Q: A tryptophan sits among the charged and aromatic side chains of this site on holo-[acyl-carrier-protein] synthase from Bacillota.

The target sequence is MKGIGTDIIEIKRIKQLNHRERFIHKLLSEEEFRLYQSFQHEKRQNEFLAGRWAAKEALYKALGSYCDGKSYKDFSIMNDERGKPYLLSPMLENVHISISHCENYAVAFVIWA

The starting minibinder is NELLERAARVVSDYLGFAQAARRVARAAESGDYDEDDLDTVEVGLDLLGDEELLARFEEMRRQ

Structure prediction before any mutation:
Amino acid sequence: MKGIGTDIIEIKRIKQLNHRERFIHKLLSEEEFRLYQSFQHEKRQNEFLAGRWAAKEALYKALGSYCDGKSYKDFSIMNDERGKPYLLSPMLENVHISISHCENYAVAFVIWA
Amino acid sequence: NELLERAARVVSDYLGFAQAARRVARAAESGDYDEDDLDTVEVGLDLLGDEELLARFEEMRRQ
């Protein structure tokens, strides 16, 4: 196992942004932004943003120095047909991602096996 | 530059901002700033909800 990471994010931090669009463009890859735009309800959008933020923080912890010089948007986390998150880009073998949320929090775990 | 150092310290708790924050803090001594790093720190300040520090940072960047 090369690394493990976890993070938890308060969804209210997303709700409190003055310049939401600037955060979104720092956080999301182009592919993730298209997925974000497909959600019609702000609640779902906020959950998605908090989940991706938690997952990318967890990625930074799990991948360590591999993340040097990379930004959040350089990582694309997409979902398979069953809704399971995975790292689409960059292509790294044995990276496993899990994301959960409740009303107020999103949590993510990343294992780099 | 005290404002840059404080802004960098405040946002460094989030690893996705920490690299930009460290570069900004280091550049505060040399004066050689990367505009993308400043923008990233500013986004971090917005996320933290510190309206006064954000406003001071935004004003600094306009000069």

How do they meet?

A: All structures and binding effects described here come from a structure prediction model, not from experiments. That tryptophan, target W53, touches binder Y14, in a loop, and L47, in helix 3. In binder helix 2, L15, G16 and F17 lie against target F23, E57, Y60, K61 and Y72. Helix 3 also presents acidic side chains to target N18, H19, R22 and K26. Each trial is compared with the working design, meaning the best so far.

Q: What does D39H do in the first trial?

A: It underperforms badly in silico. Binder D39, in helix 3, forms salt bridges with target R22 and K26, whereas the histidine variant cannot be placed reliably. Losing a negative charge between these basic residues is the likely cost.

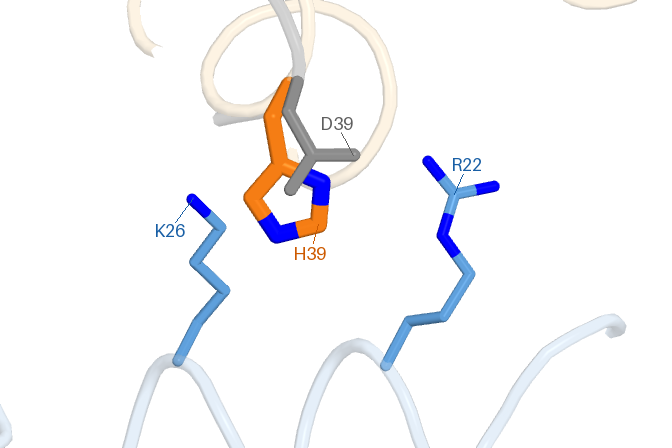
D39H is overlaid on the earlier pose beside target R22 and K26, with the old side chain gray, the new one orange and target residues blue. These views use one predicted model apiece and draw its polar contacts as dashes; the text counts only contacts that most of the models share.

Q: What about Y14K together with E51P?

A: The pair comes out behind in the prediction. Binder Y14 rests on target W53, and E51, in helix 4, hydrogen-bonds to target N18. The variant's pose is uncertain. Proline may disturb the helix, but this trial cannot separate the mutations.

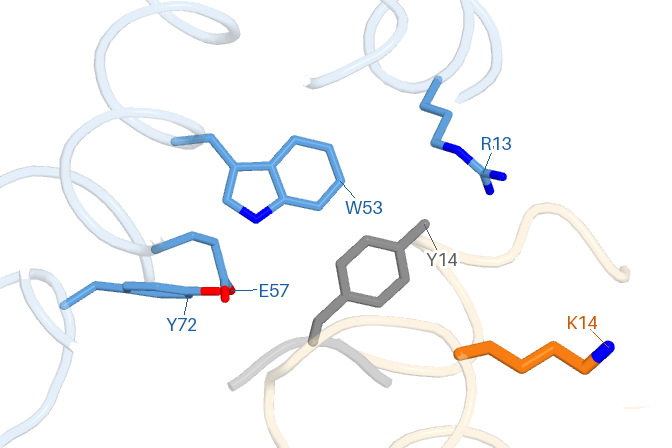
Y14K is overlaid on the earlier pose near target R13, W53, E57 and Y72.

Q: And Y14N with A18R?

A: Together they are predicted to boost binding greatly, and both enter the working design. Binder N14 still touches target W53, while position 18, in helix 2, has no steady target contact before or after. Binder F17 gains contact with target K26, and the G16 backbone loses its hydrogen bond to target E57. These changes do not explain the gain, and neither mutation can take the credit alone.

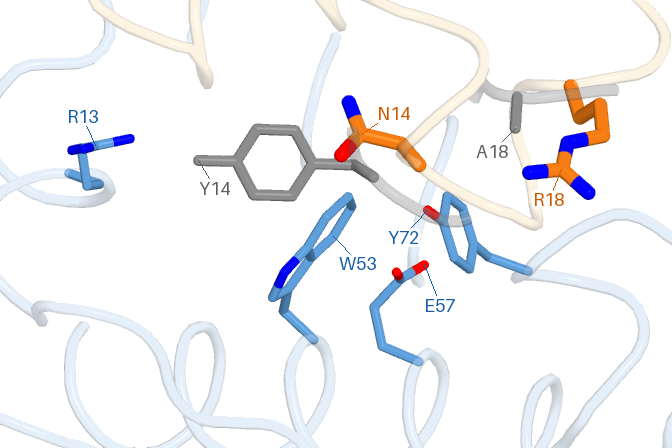
Y14N and A18R are shown with target R13, W53, E57 and Y72.

Q: How does G16V fare?

A: It falls far behind in the prediction. Binder G16 makes a backbone hydrogen bond to target Y72, whereas valine presses against Y60 and Y72. The binder also loses the L15 backbone bond to target E57, and both the F17 contact and the D39 salt bridge with target K26. A side chain here probably nudges helix 2 out of place.

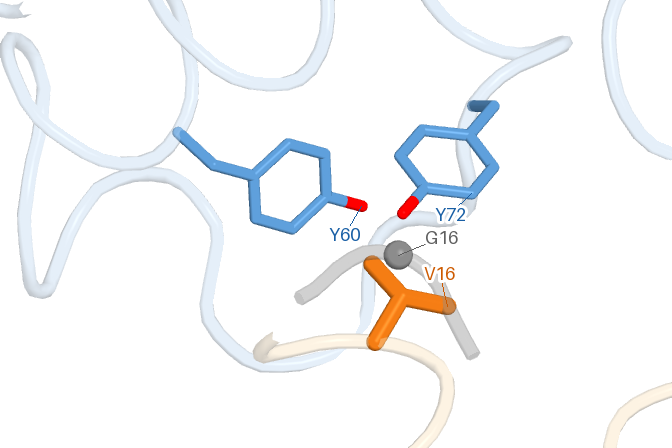
G16V is shown beside target Y60 and Y72.

Q: What happens with L47M?

A: It underperforms in silico. Methionine keeps leucine's backbone hydrogen bond to target R13 and its contacts with F23 and W53, but no longer touches L17. The longer, flexible chain may fit this hydrophobic patch less well.

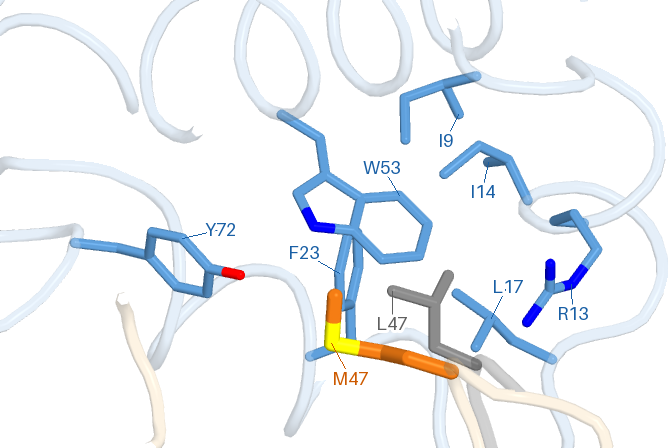
L47M is shown among target residues including R13, L17, F23 and W53.

Q: What does the charge reversal E42K do?

A: It is predicted to diminish binding sharply. Binder E42, in helix 3, hydrogen-bonds to target H19 and forms a salt bridge with R22. Lysine still touches H19 but brings a positive charge close to R22, so attraction presumably becomes repulsion.

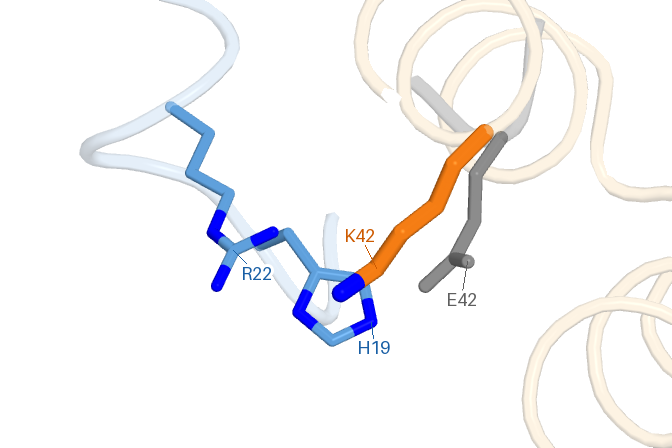
E42K is shown with target H19 and R22.

Q: And V43L, next door?

A: Leucine comes out far behind in the prediction. Binder V43 nestles against target R22, F23 and K26. Leucine keeps those neighbors and reaches H19 too, while binder F17 loses target K26 and G16 regains its bond to target E57. The larger side chain may crowd the site, though the contacts alone do not show it.

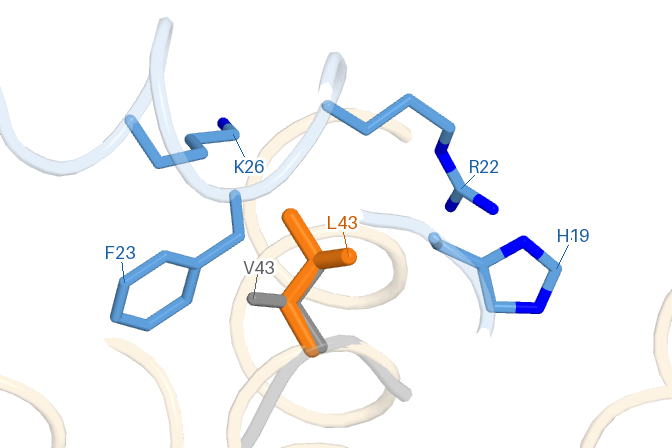
V43L is shown against target H19, R22, F23 and K26.

Q: How does G16S compare with the working design?

A: It underperforms by a wide margin in silico. Like valine, serine trades the backbone bond to target Y72 for contact with Y60 and Y72. Binder L15 loses its bond to target E57, and D39 its salt bridge to target R22. Even a small side chain seems too much here.

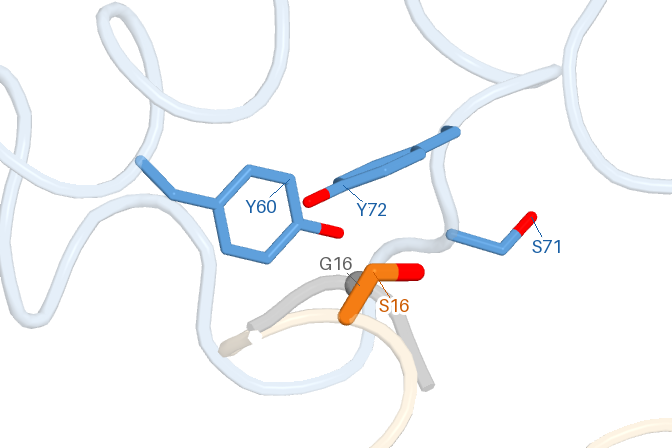
G16S is shown beside target Y60, S71 and Y72.

Q: What about F17P?

A: A large loss of binding is predicted. Binder F17 lies against target K26, W53 and Y72, and no dependable pose emerges with proline. Proline removes both the aromatic ring and the backbone amide hydrogen, and either could matter.

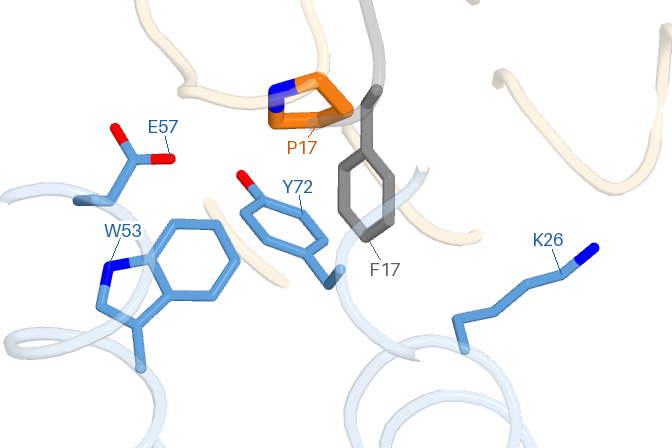
F17P is overlaid on the earlier pose with target K26, W53, E57 and Y72.

Q: What does N14K do?

A: It outperforms the working design in silico and is carried forward. Where asparagine only touches target W53, lysine also lies along E57 and forms a salt bridge with D7. Binder G16 regains its bond to target E57, while F17 loses contact with target K26. Lysine plausibly suits this spot by offering a hydrocarbon stem to the ring and a positive tip to the acids. That casts suspicion on E51P in the earlier pair, although the background differs.

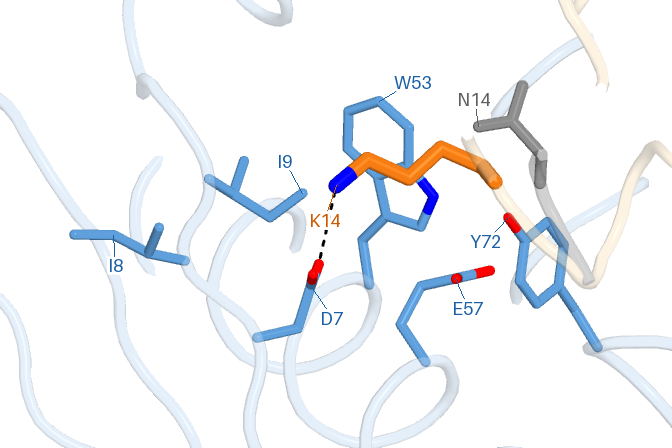
N14K is shown among target residues including D7, W53 and E57.

Q: And the conservative swap D39E?

A: The prediction is essentially level, and D39 stays. Glutamate keeps the salt bridge to target K26 but loses the one to R22. Binder D36 gains a backbone hydrogen bond to target K26, which V43 stops touching. Set beside D39H, this suggests that charge matters more here than length.

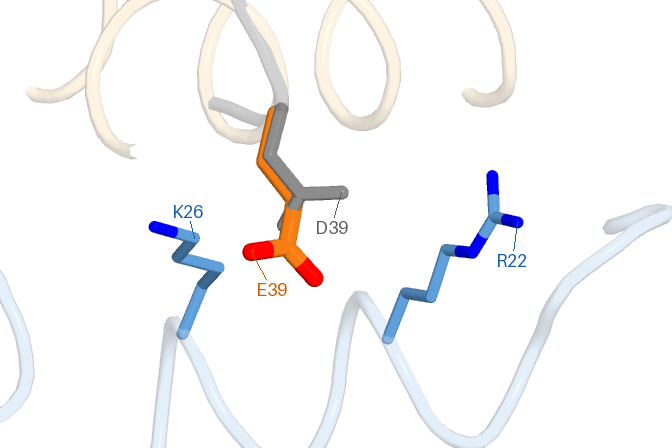
D39E is shown with target R22 and K26.

Q: How do K14R and D46T fare together?

A: They come out far behind in the prediction. Arginine forms salt bridges with target D7 and E57, but leaves W53 and approaches the positive K61. Threonine touches target Q16 and L17, without the hydrogen bonds that binder D46 makes to N18 and H19. The binder shifts, and its L15 and G16 lose their backbone bonds to target E57. Either mutation could be responsible.

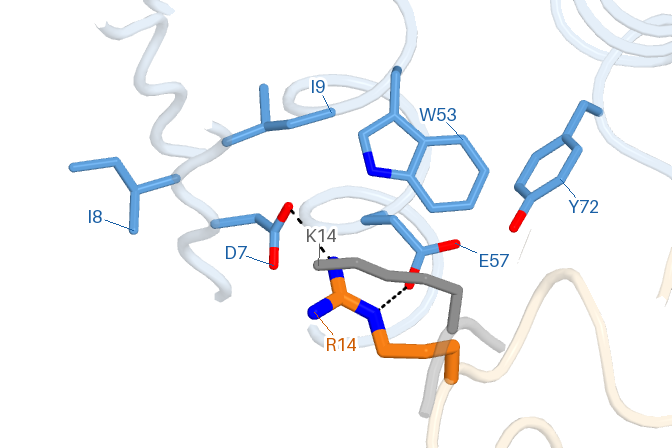
K14R is shown among target residues including D7, W53 and E57.

Q: What about D46N alone?

A: It is predicted to diminish binding severely. Binder D46 rests on target L17 and N18, hydrogen-bonding to the N18 side chain and the backbone of N18 and H19. The asparagine variant has no trustworthy pose. Since the shapes are similar, this loop probably favors a charged carboxylate to accept its hydrogen bonds.

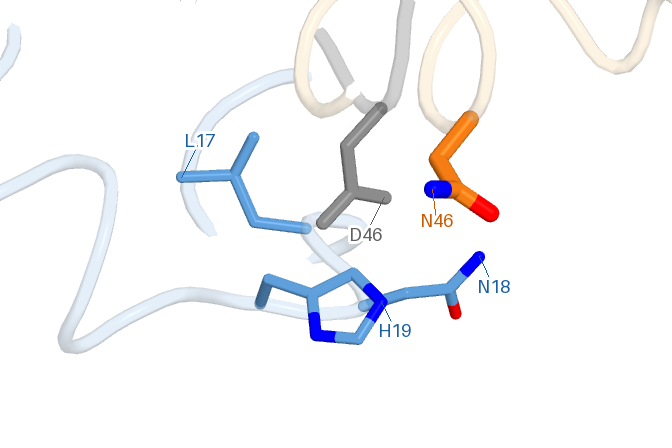
D46N is shown beside target L17, N18 and H19.

Q: What happens with L47A?

A: Alanine comes out ahead in the prediction and joins the working design. It still touches target F23 and W53, while giving up contact with L17 and the backbone bond to R13. Those losses do not explain a gain, but perhaps a methyl group lets helix 3 settle more comfortably.

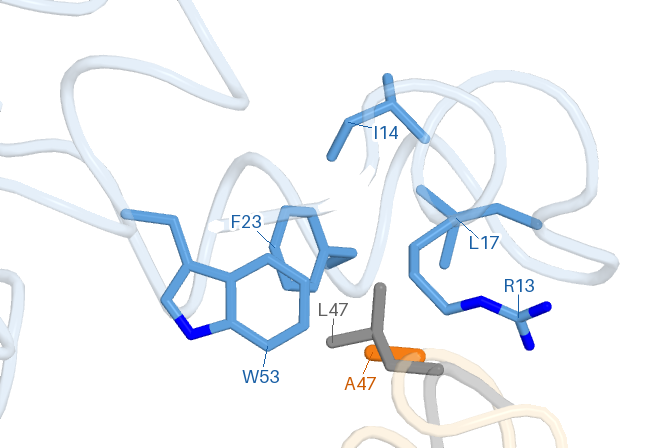
L47A is shown with target R13, I14, L17, F23 and W53.

Q: And F17V?

A: It underperforms heavily in silico. Binder F17 now sits against target W53 and Y72, and with valine the binder's placement is uncertain. Valine, like proline, presumably lacks the reach and flat surface to engage those rings.

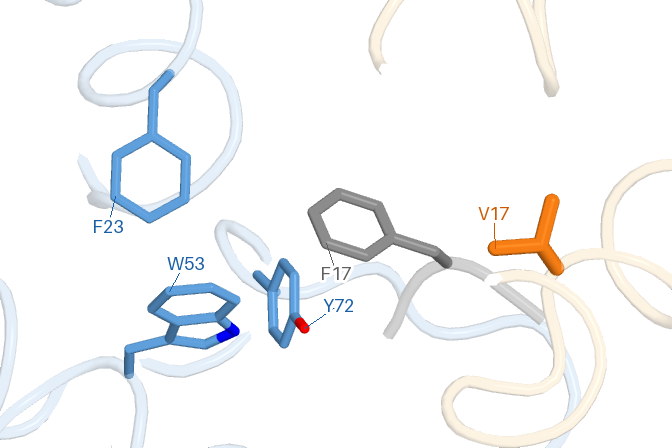
F17V is overlaid on the earlier pose near target F23, W53 and Y72.

Q: What does G16S do when paired with V24A?

A: The prediction puts the pair far behind. Binder G16 bonds through its backbone to target E57, while V24, also in helix 2, has no lasting target contact. No reliable pose results. The earlier serine trial suggests that G16S could be enough, and the effect of V24A is unknown.

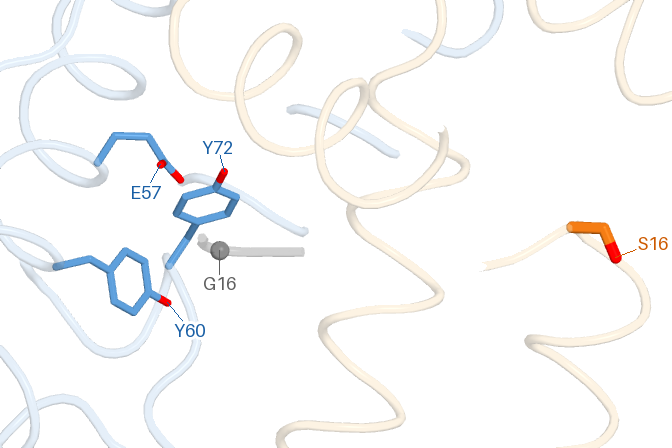
G16S is overlaid on the earlier pose with target E57, Y60 and Y72.

Q: How does A47V fare?

A: Predicted binding drops steeply. Binder A47 tucks against target F23 and W53, but the valine variant cannot be positioned with confidence. Size alone is an unlikely reason, because the larger leucine is accommodated. Valine branches right beside the backbone, which may suit neither the helix nor this patch.

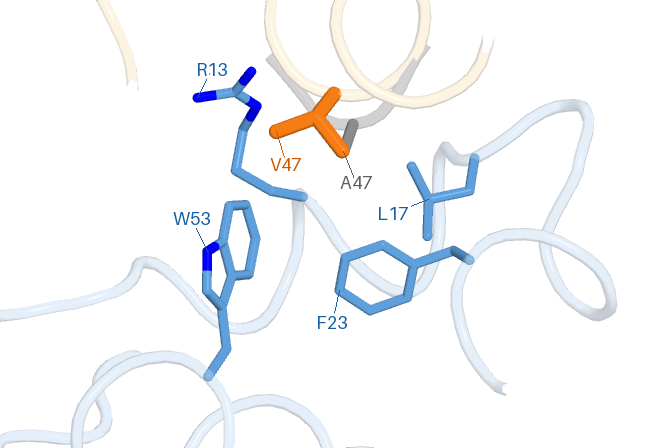
A47V is shown with target R13, L17, F23 and W53.

Q: And G16S alone, in the current working design?

A: Once more it underperforms greatly in silico. Glycine's backbone bonds to target E57, whereas serine leaves the pose unresolved. The loss therefore does not need V24A, and again points to a lack of room.

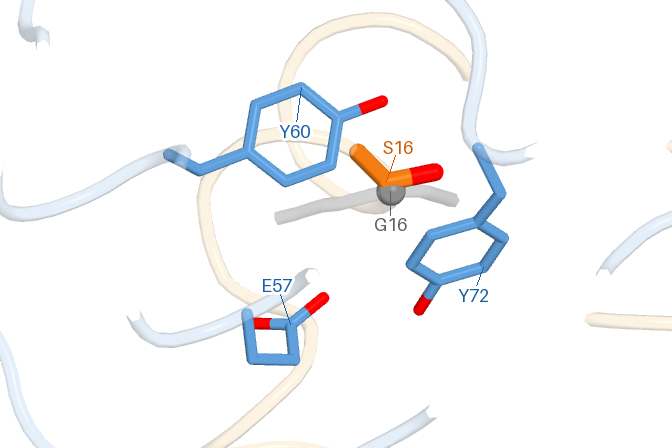
G16S is shown beside target E57, Y60 and Y72.

Q: Which design ranks best overall?

A: The one carrying Y14K, A18R and L47A relative to the start. It comes out far ahead of the starting design in the prediction, with a confidently modelled interface.

Its sequence is NELLERAARVVSDKLGFRQAARRVARAAESGDYDEDDLDTVEVGLDALGDEELLARFEEMRRQ

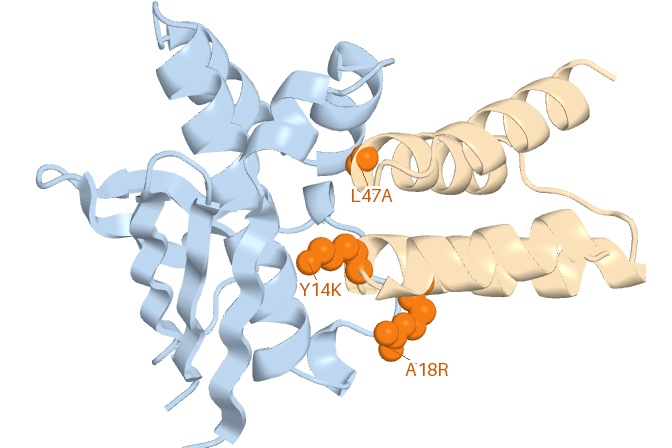
The whole final complex is shown with the target pale blue, the binder pale orange and side chains that differ from the start as orange spheres.

Q: What does this target want from a binder?

A: The predictions favor lysine at binder position 14, lying across target W53 and reaching D7. They favor glycine at 16, whose backbone joins that of L15 in bonding to target E57, and phenylalanine at 17, against target W53 and Y72.

Along helix 3, they favor compact hydrophobic residues facing target F23, namely valine at 43 and alanine at 47. Around these they prefer acids: aspartate or glutamate at 39 for target K26, glutamate at 42 for target R22, and aspartate at 46 for the target loop at N18 and H19. Binder D36 and T40 also engage target K26 but are untested, and the contribution of binder R18 is never isolated.

The predictions argue against adding a side chain at 16, removing the ring at 17, or giving up the negative charge at 39, 42 or 46. They also disfavor leucine at 43 and methionine or valine at 47. On this surface, matched charges and a close fit appear to count for more than hydrophobic bulk.